The target is an aldehyde-activating protein from Erythrobacteraceae, possibly a single domain of it.

Target sequence: MSYRSTCHCGTISATVSGDLPAEAMTCNCSICRRKGTVLHFVSSDEAALDAPTDKLGDYTFNKDAIHHHFCMVCGCTPFATGTDPQGNEMVAVNLRCVPECDLDQLKLTTVDGASF

Starting minibinder sequence: SRRARMLRRLMRISKALKRAIKYVKKNGLSGKLLKRLKQAFIRTNFRILMLMEYMSEEELEEAQHN

Predicted structure:
């Protein structure tokens, strides 16, 4: 049981172990409000990334702890990665990039990142 | 500061979730509960990273001293 988060052209993707989630997070912080991502978080050992090095965009800011990845061919953002201060490696999966995910059925939690 | 207080709160939640996961594993409790706790833990940790990306070094220091 797995699902894939893919950019539009197929160049970069993440294969995620398990069933499609029923819940997801949105955030209104500066970068998230611009990207419009619908996020589901997994441990990095639950996600296999398939991205040619020369096609995988990597945007970071301030603390450089979160890598906001994007496809350098088509611009889509199927995933981001991060490591917490305790060394836990995580992947944020953008469910907008999962074709079989019915976004209207998700239970959404909005994080108020603008009030940070 | 507000950000420092929020960071401390999230760190306490993360720590509590880590302890709960350890307890559930040790006692062989249901896989559904364990799955939900792990999801909450990862989500909380990513929220910590998101908050920290908008904090100054001064605010981070404040969070550690209170």

All structures and effects described here come from computational prediction, not from measurement.

## Round 1: S56->F

The starting design is the first reference. Its S56, in the loop after helix 2, only grazes target K63. The mutation S56->F comes out far behind in the prediction. The variant has no reliable binding pose. So slight an original contact does not explain this, though the loop may need a small polar residue to keep its shape.

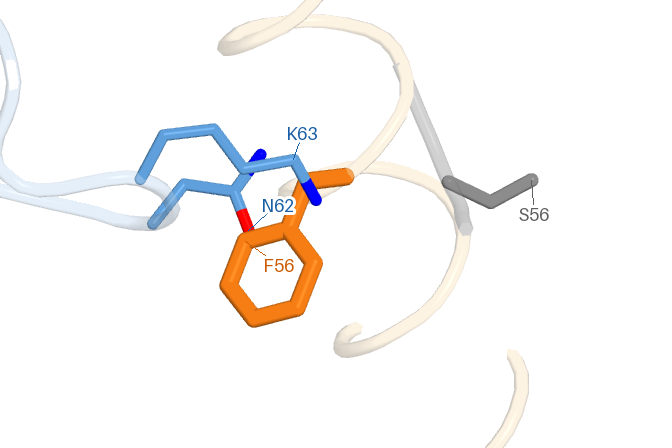
S56->F near target N62 and K63, with the variant overlaid on the earlier pose, the old side chain gray, the new one orange and target residues blue. Each close-up shows one of several predicted models, with close polar atoms joined by dashes; the text follows the consensus of the predictions, so the two can differ.

## Round 2: I42->S

Binder I42, in helix 2, rests against target F41, V42, S43 and M90. With I42->S, predicted binding is much weaker. The binder cannot be placed with confidence, probably because serine is too small and polar to cover this largely nonpolar patch.

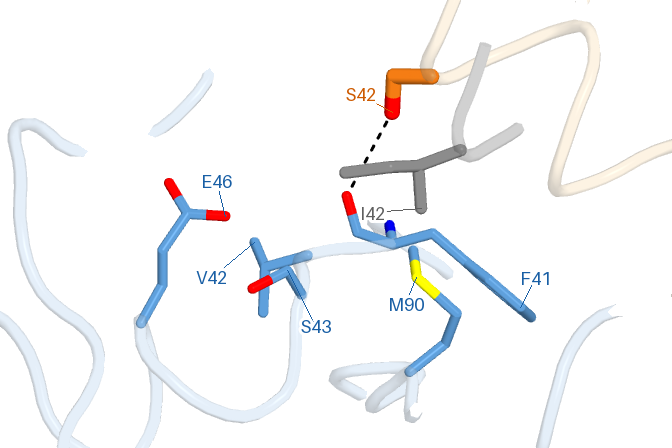
I42->S beside target F41, V42, S43 and M90.

## Round 3: L49->I

Further along helix 2, binder L49 lies against target I66, G82, T83, D84 and M90. L49->I is predicted to be deleterious. Isoleucine keeps these partners and adds A65, but nearby contacts rearrange: binder F46 loses target I66, and binder M50 loses target M25. Branching next to the backbone may change how the helix sits.

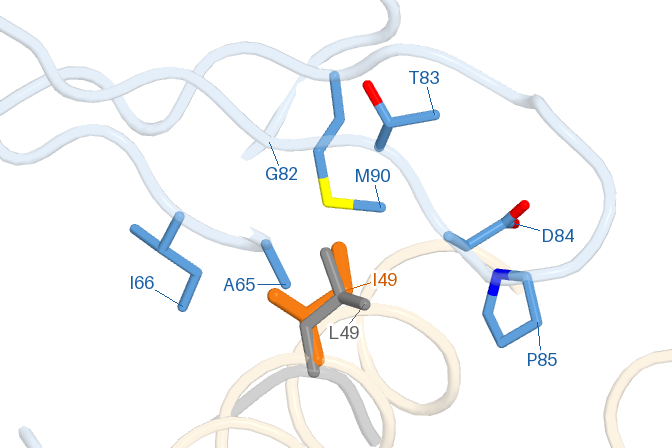
L49->I among target A65, I66, G82, T83, D84 and M90.

## Round 4: R43->H

Binder R43, also in helix 2, leans on target F41. The R43->H variant comes out behind in the prediction. Histidine still touches F41, so the contacts offer no clear explanation. A long, flexible, positively charged side chain may suit the site better than a short ring.

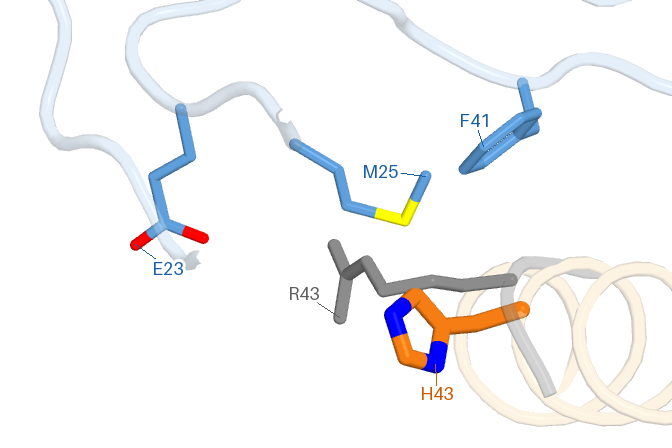
R43->H near target E23, M25 and F41.

## Round 5: F41->W

The binder's own F41, in helix 2, makes only glancing contact with target N88. Predicted binding is stronger with F41->W, and this variant becomes the reference. Tryptophan packs against N88, its larger ring apparently spanning a gap that phenylalanine leaves open.

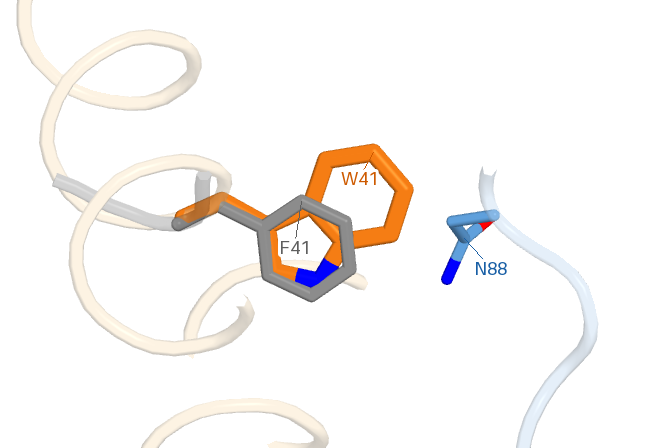
Binder F41->W next to target N88.

## Round 6: R3->Q and S56->T

In helix 1, binder R3 lies against target F116 and hydrogen-bonds to its backbone, while binder S56 brushes target K63. Together, R3->Q and S56->T are predicted to be strongly deleterious. No dependable pose emerges. Loss of the arginine's hold on the target's C-terminus is a plausible cause, but the two effects cannot be separated.

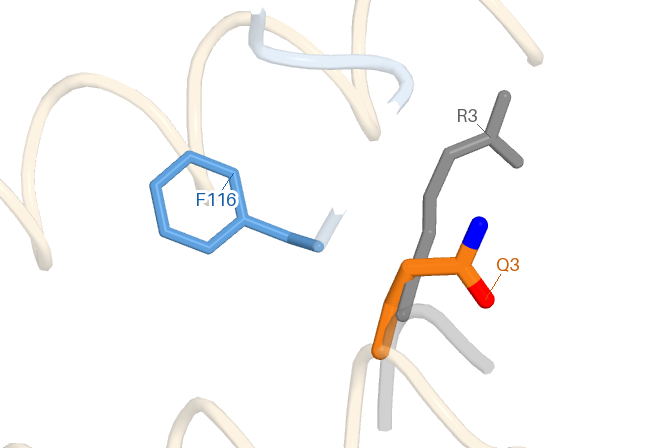
R3->Q beside target F116.

## Round 7: E53->S

In the reference, binder E53, near the end of helix 2, touches target F61 and I66. It also hydrogen-bonds to target H68 and, through its own backbone, to N62. E53->S weakens predicted binding. Serine keeps the F61 and N62 contacts but loses I66 and H68, suggesting that this target loop favors a carboxylate over a short hydroxyl group.

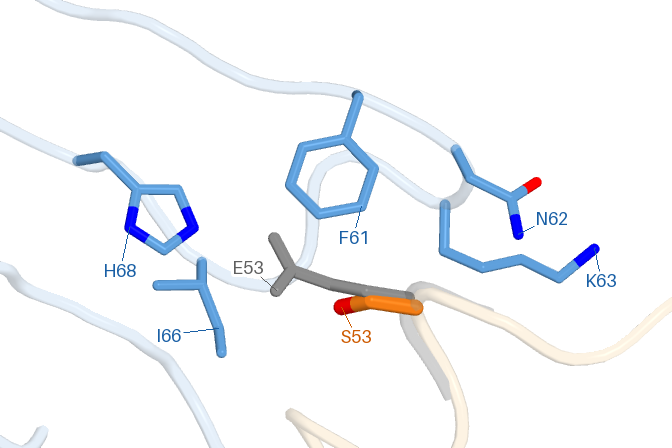
E53->S among target F61, N62, K63, I66 and H68.

## Round 8: F46->I

From the middle of helix 2, binder F46 contacts target F41, I66, M90 and A92. F46->I falls far behind in the prediction. Isoleucine touches only M25 and F41, and binder R3 and M6 no longer pack against target F116. The aromatic ring probably fills a hydrophobic pocket and thereby positions the whole binder.

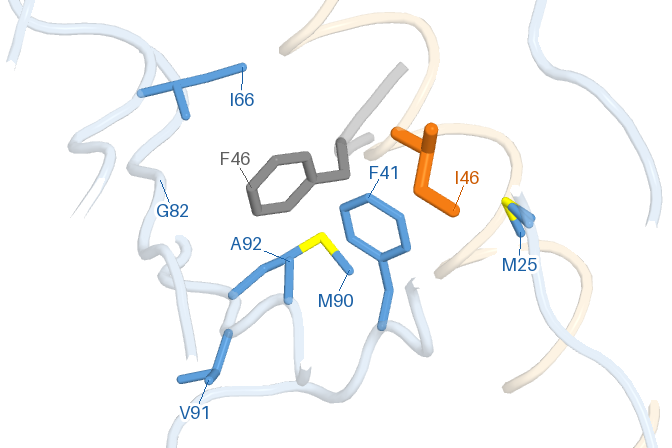
F46->I with target M25, F41, I66, M90 and A92.

## Round 9: Q39->F

Binder Q39, in helix 2, forms a hydrogen bond with the backbone of target F41. Predicted binding is far weaker after Q39->F. Phenylalanine cannot make that bond and merely skims target E23 and H40. A bulky nonpolar ring may fit this polar edge poorly, so the lost bond need not be the whole reason.

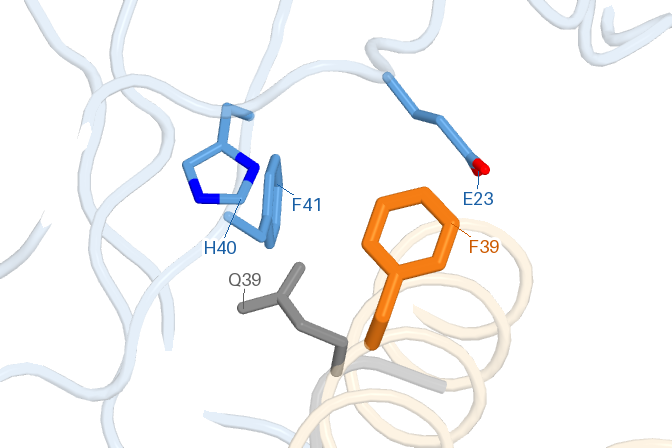
Q39->F near target E23, H40 and F41.

## Round 10: W41->Y

Binder W41 packs against target N88. W41->Y is predicted to be neutral, and the reference keeps tryptophan. Tyrosine hydrogen-bonds to N88 instead. Both residues extend farther than phenylalanine, so reaching N88 may matter more than the type of contact.

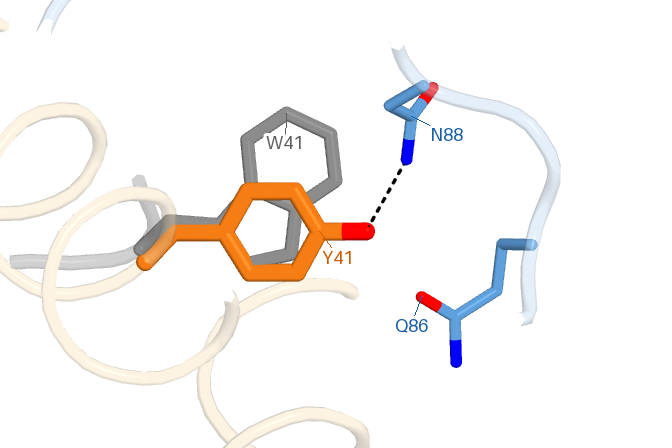
W41->Y beside target Q86 and N88.

## Round 11: M50->E

Binder M50, in helix 2, sits against target M25 and C27. The prediction puts M50->E far behind the reference. The variant lacks a credible pose. Glutamate likely brings a charge into a nonpolar site, where it would give up water without finding a partner.

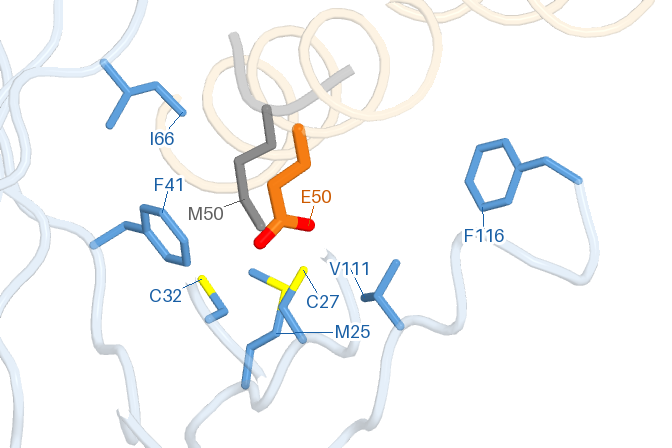
M50->E amid target M25, C27, F41 and I66.

## Round 12: E53->D

Binder E53 contacts target F61 and I66 and forms hydrogen bonds with N62 and H68. E53->D comes out ahead in the prediction and is carried into the reference. Aspartate gives up H68 but keeps F61 and N62, packs against A65, and hydrogen-bonds to the target backbone at K63, D64, A65 and I66.

Being one methylene shorter probably places the carboxylate where the loop's backbone NH groups converge. Serine is short too, but lacks the charged group to exploit such a site.

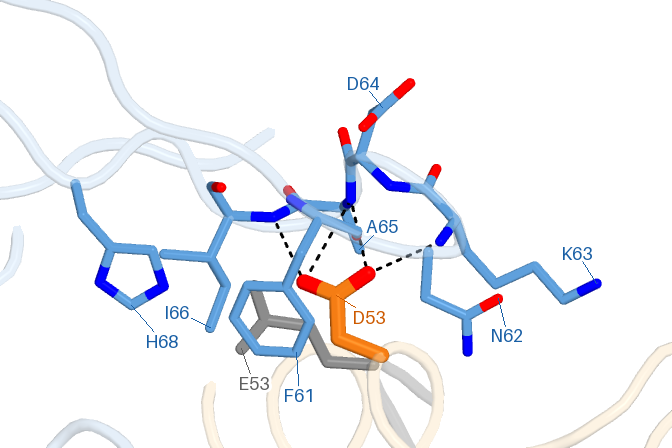
E53->D at the target loop from F61 to I66, with H68 nearby.

## Round 13: I42->L

Binder I42 covers target F41, V42, S43 and M90. With I42->L, predicted binding is essentially unchanged, and isoleucine stays. Leucine keeps all these partners except S43. Set beside the serine result, this suggests that hydrophobic bulk matters more here than exact shape.

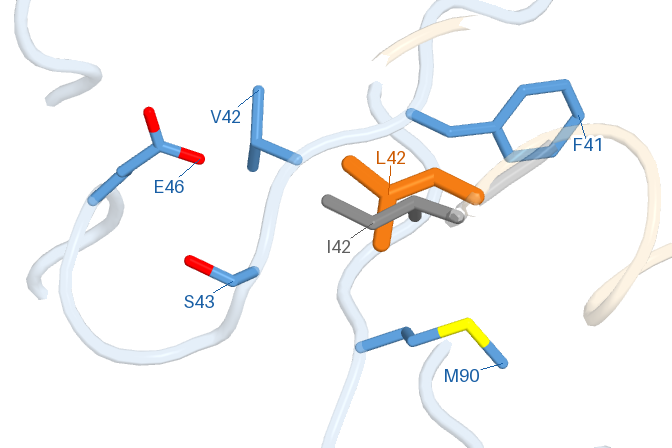
I42->L against target F41, V42, S43 and M90.

## Round 14: R3->F

Binder R3 both packs against target F116 and hydrogen-bonds to its backbone. R3->F is predicted to be strongly deleterious. Phenylalanine retains the packing but not the bond. Because F116 ends the target chain, arginine may also benefit from the terminal negative charge.

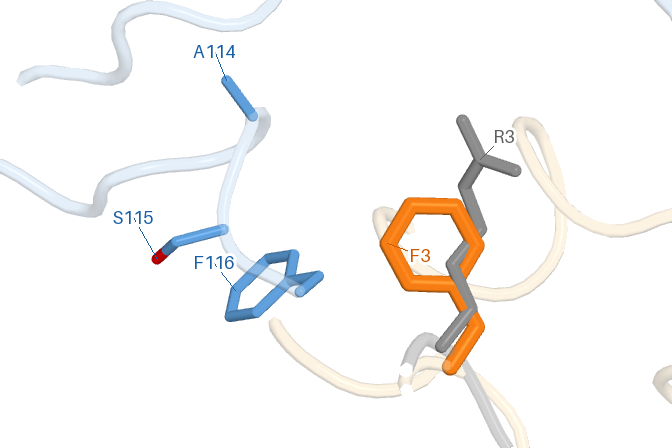
R3->F near target A114, S115 and F116.

## Round 15: R2->S

In the reference, binder R2 in helix 1 hydrogen-bonds to the side chain and backbone of target S115. R2->S comes out about level in the prediction and is not adopted. Serine makes no lasting target contact, so the arginine's bonds, probably exposed to water, seem to contribute little.

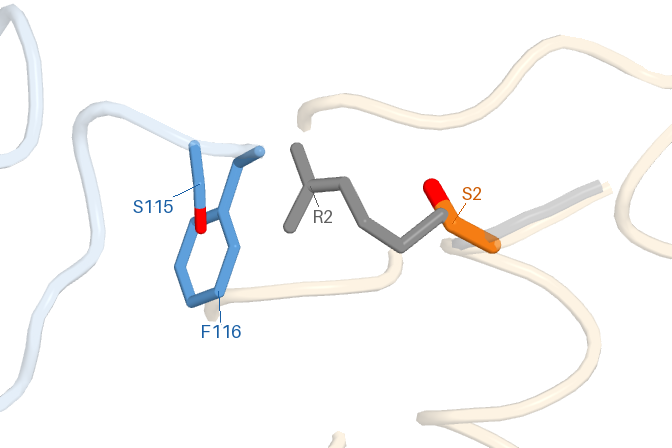
R2->S near target S115 and F116.

## Round 16: R43->Y and F46->T

Binder R43 touches target F41, and binder F46 now contacts target F41, I66, T81, M90, V91 and A92. Combining R43->Y with F46->T makes predicted binding much weaker. The pose shifts, Y43 has no stable partner, and T46 reaches only target M25 and F41. The resemblance to F46->I points toward an underfilled pocket, although either mutation could contribute.

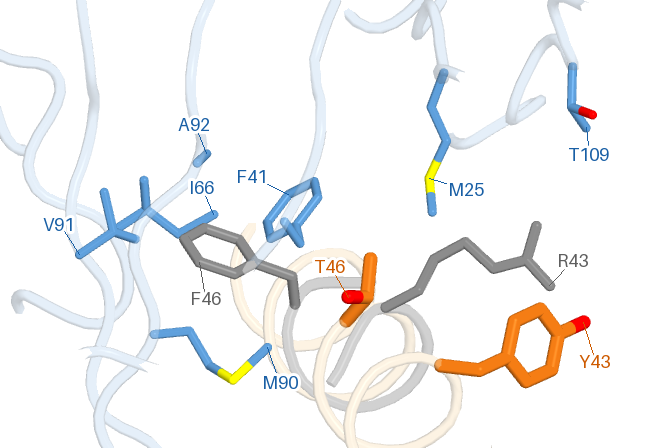
R43->Y and F46->T with target M25, F41, I66, M90, V91 and A92.

## Round 17: R3->S and D53->E

Binder R3 holds target F116, while binder D53 bonds to the target backbone from K63 to I66. The pair R3->S and D53->E comes out far behind in the prediction. S3 has no persistent contact, and E53 trades the loop's backbone bonds for one with target H68. Undoing round 12 likely explains part of the loss, and releasing F116 may add to it.

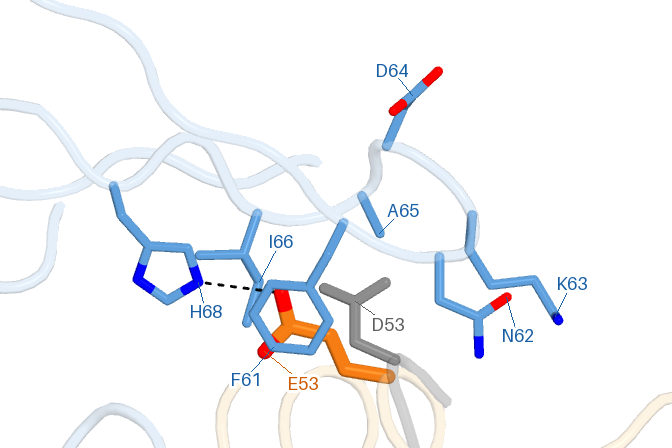
D53->E beside the target loop from F61 to I66 and target H68.

## Round 18: R43->K and R47->I

One turn apart on helix 2, binder R43 touches target F41 and binder R47 touches target V111. R43->K with R47->I is predicted to be beneficial, and both enter the reference. K43 keeps F41, and both new residues pack against target M25. Binder F46 gains target A80 and loses V91.

Better nonpolar coverage of M25 may explain the gain, but neither mutation can be credited alone. Binder Q39 also loses its hydrogen bond, which therefore appears dispensable here.

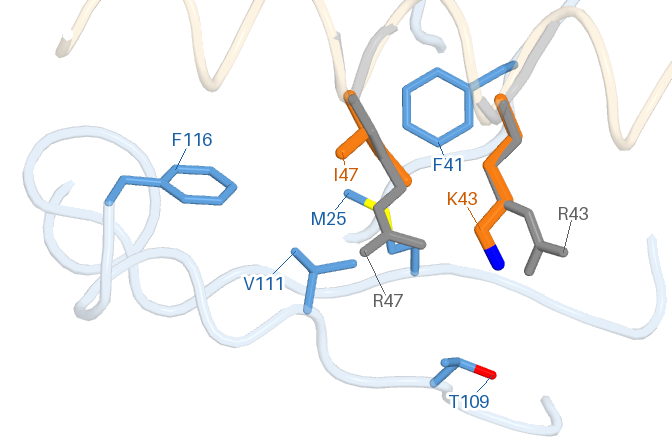
R43->K and R47->I near target M25, F41 and V111.

## Round 19: R3->Y

Binder R3 still lies against target F116 and bonds to its backbone. With R3->Y, predicted binding is weaker, so arginine stays. Tyrosine preserves both interactions, which may be why it costs less than phenylalanine did. The contacts do not explain the remaining loss, but the missing positive charge could.

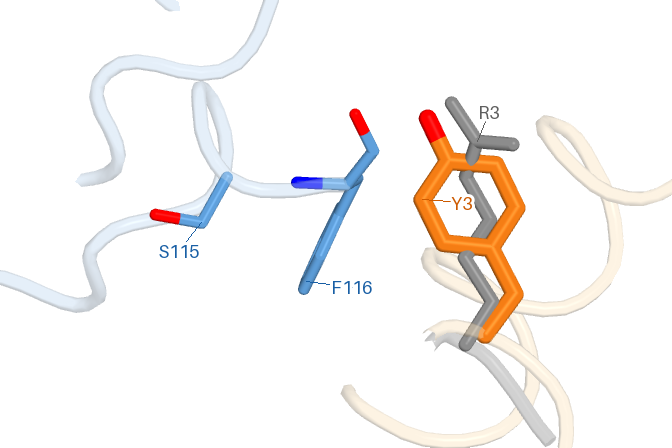
R3->Y beside target S115 and F116.

## The resulting design

The best design is the reference from round 18, carrying F41->W, R43->K, R47->I and E53->D. Its interface is modelled with confidence, and its predicted binding is much stronger than that of the starting design.

Final sequence: SRRARMLRRLMRISKALKRAIKYVKKNGLSGKLLKRLKQAWIKTNFIILMLMDYMSEEELEEAQHN

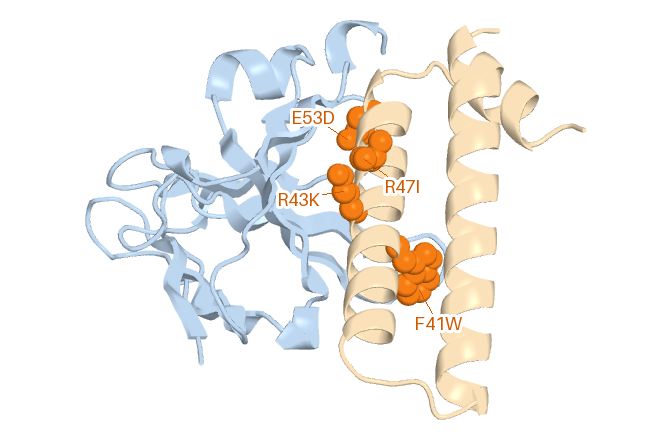
The whole final complex, with the target pale blue, the binder pale orange and side chains that differ from the start as orange spheres.

## What the predictions favor

The predictions favor a hydrophobic face on helix 2, laid over target M25, C27, F41, I66, M90 and A92. On the binder, this means isoleucine or leucine at 42, phenylalanine at 46, leucine at 49 and methionine at 50. K43 and I47, favored as a pair, extend that face over target M25. Tryptophan or tyrosine is preferred at binder position 41, although its contact with target N88 is not evident in the final model.

Polar anchors flank this core. Aspartate at binder position 53 is favored for the backbone of the target's K63 to I66 loop, and arginine at position 3 for the terminal F116. Binder R2 appears replaceable. Binder Y54 contacts target C29, S30, F61 and F116, but its importance is untested.

The predictions disfavor a small polar residue at binder position 42, a smaller side chain at 46, isoleucine at 49 and a negative charge at 50. They also argue against histidine at 43, serine or glutamate in place of D53, phenylalanine at 39 or 56, and an aromatic ring in place of R3.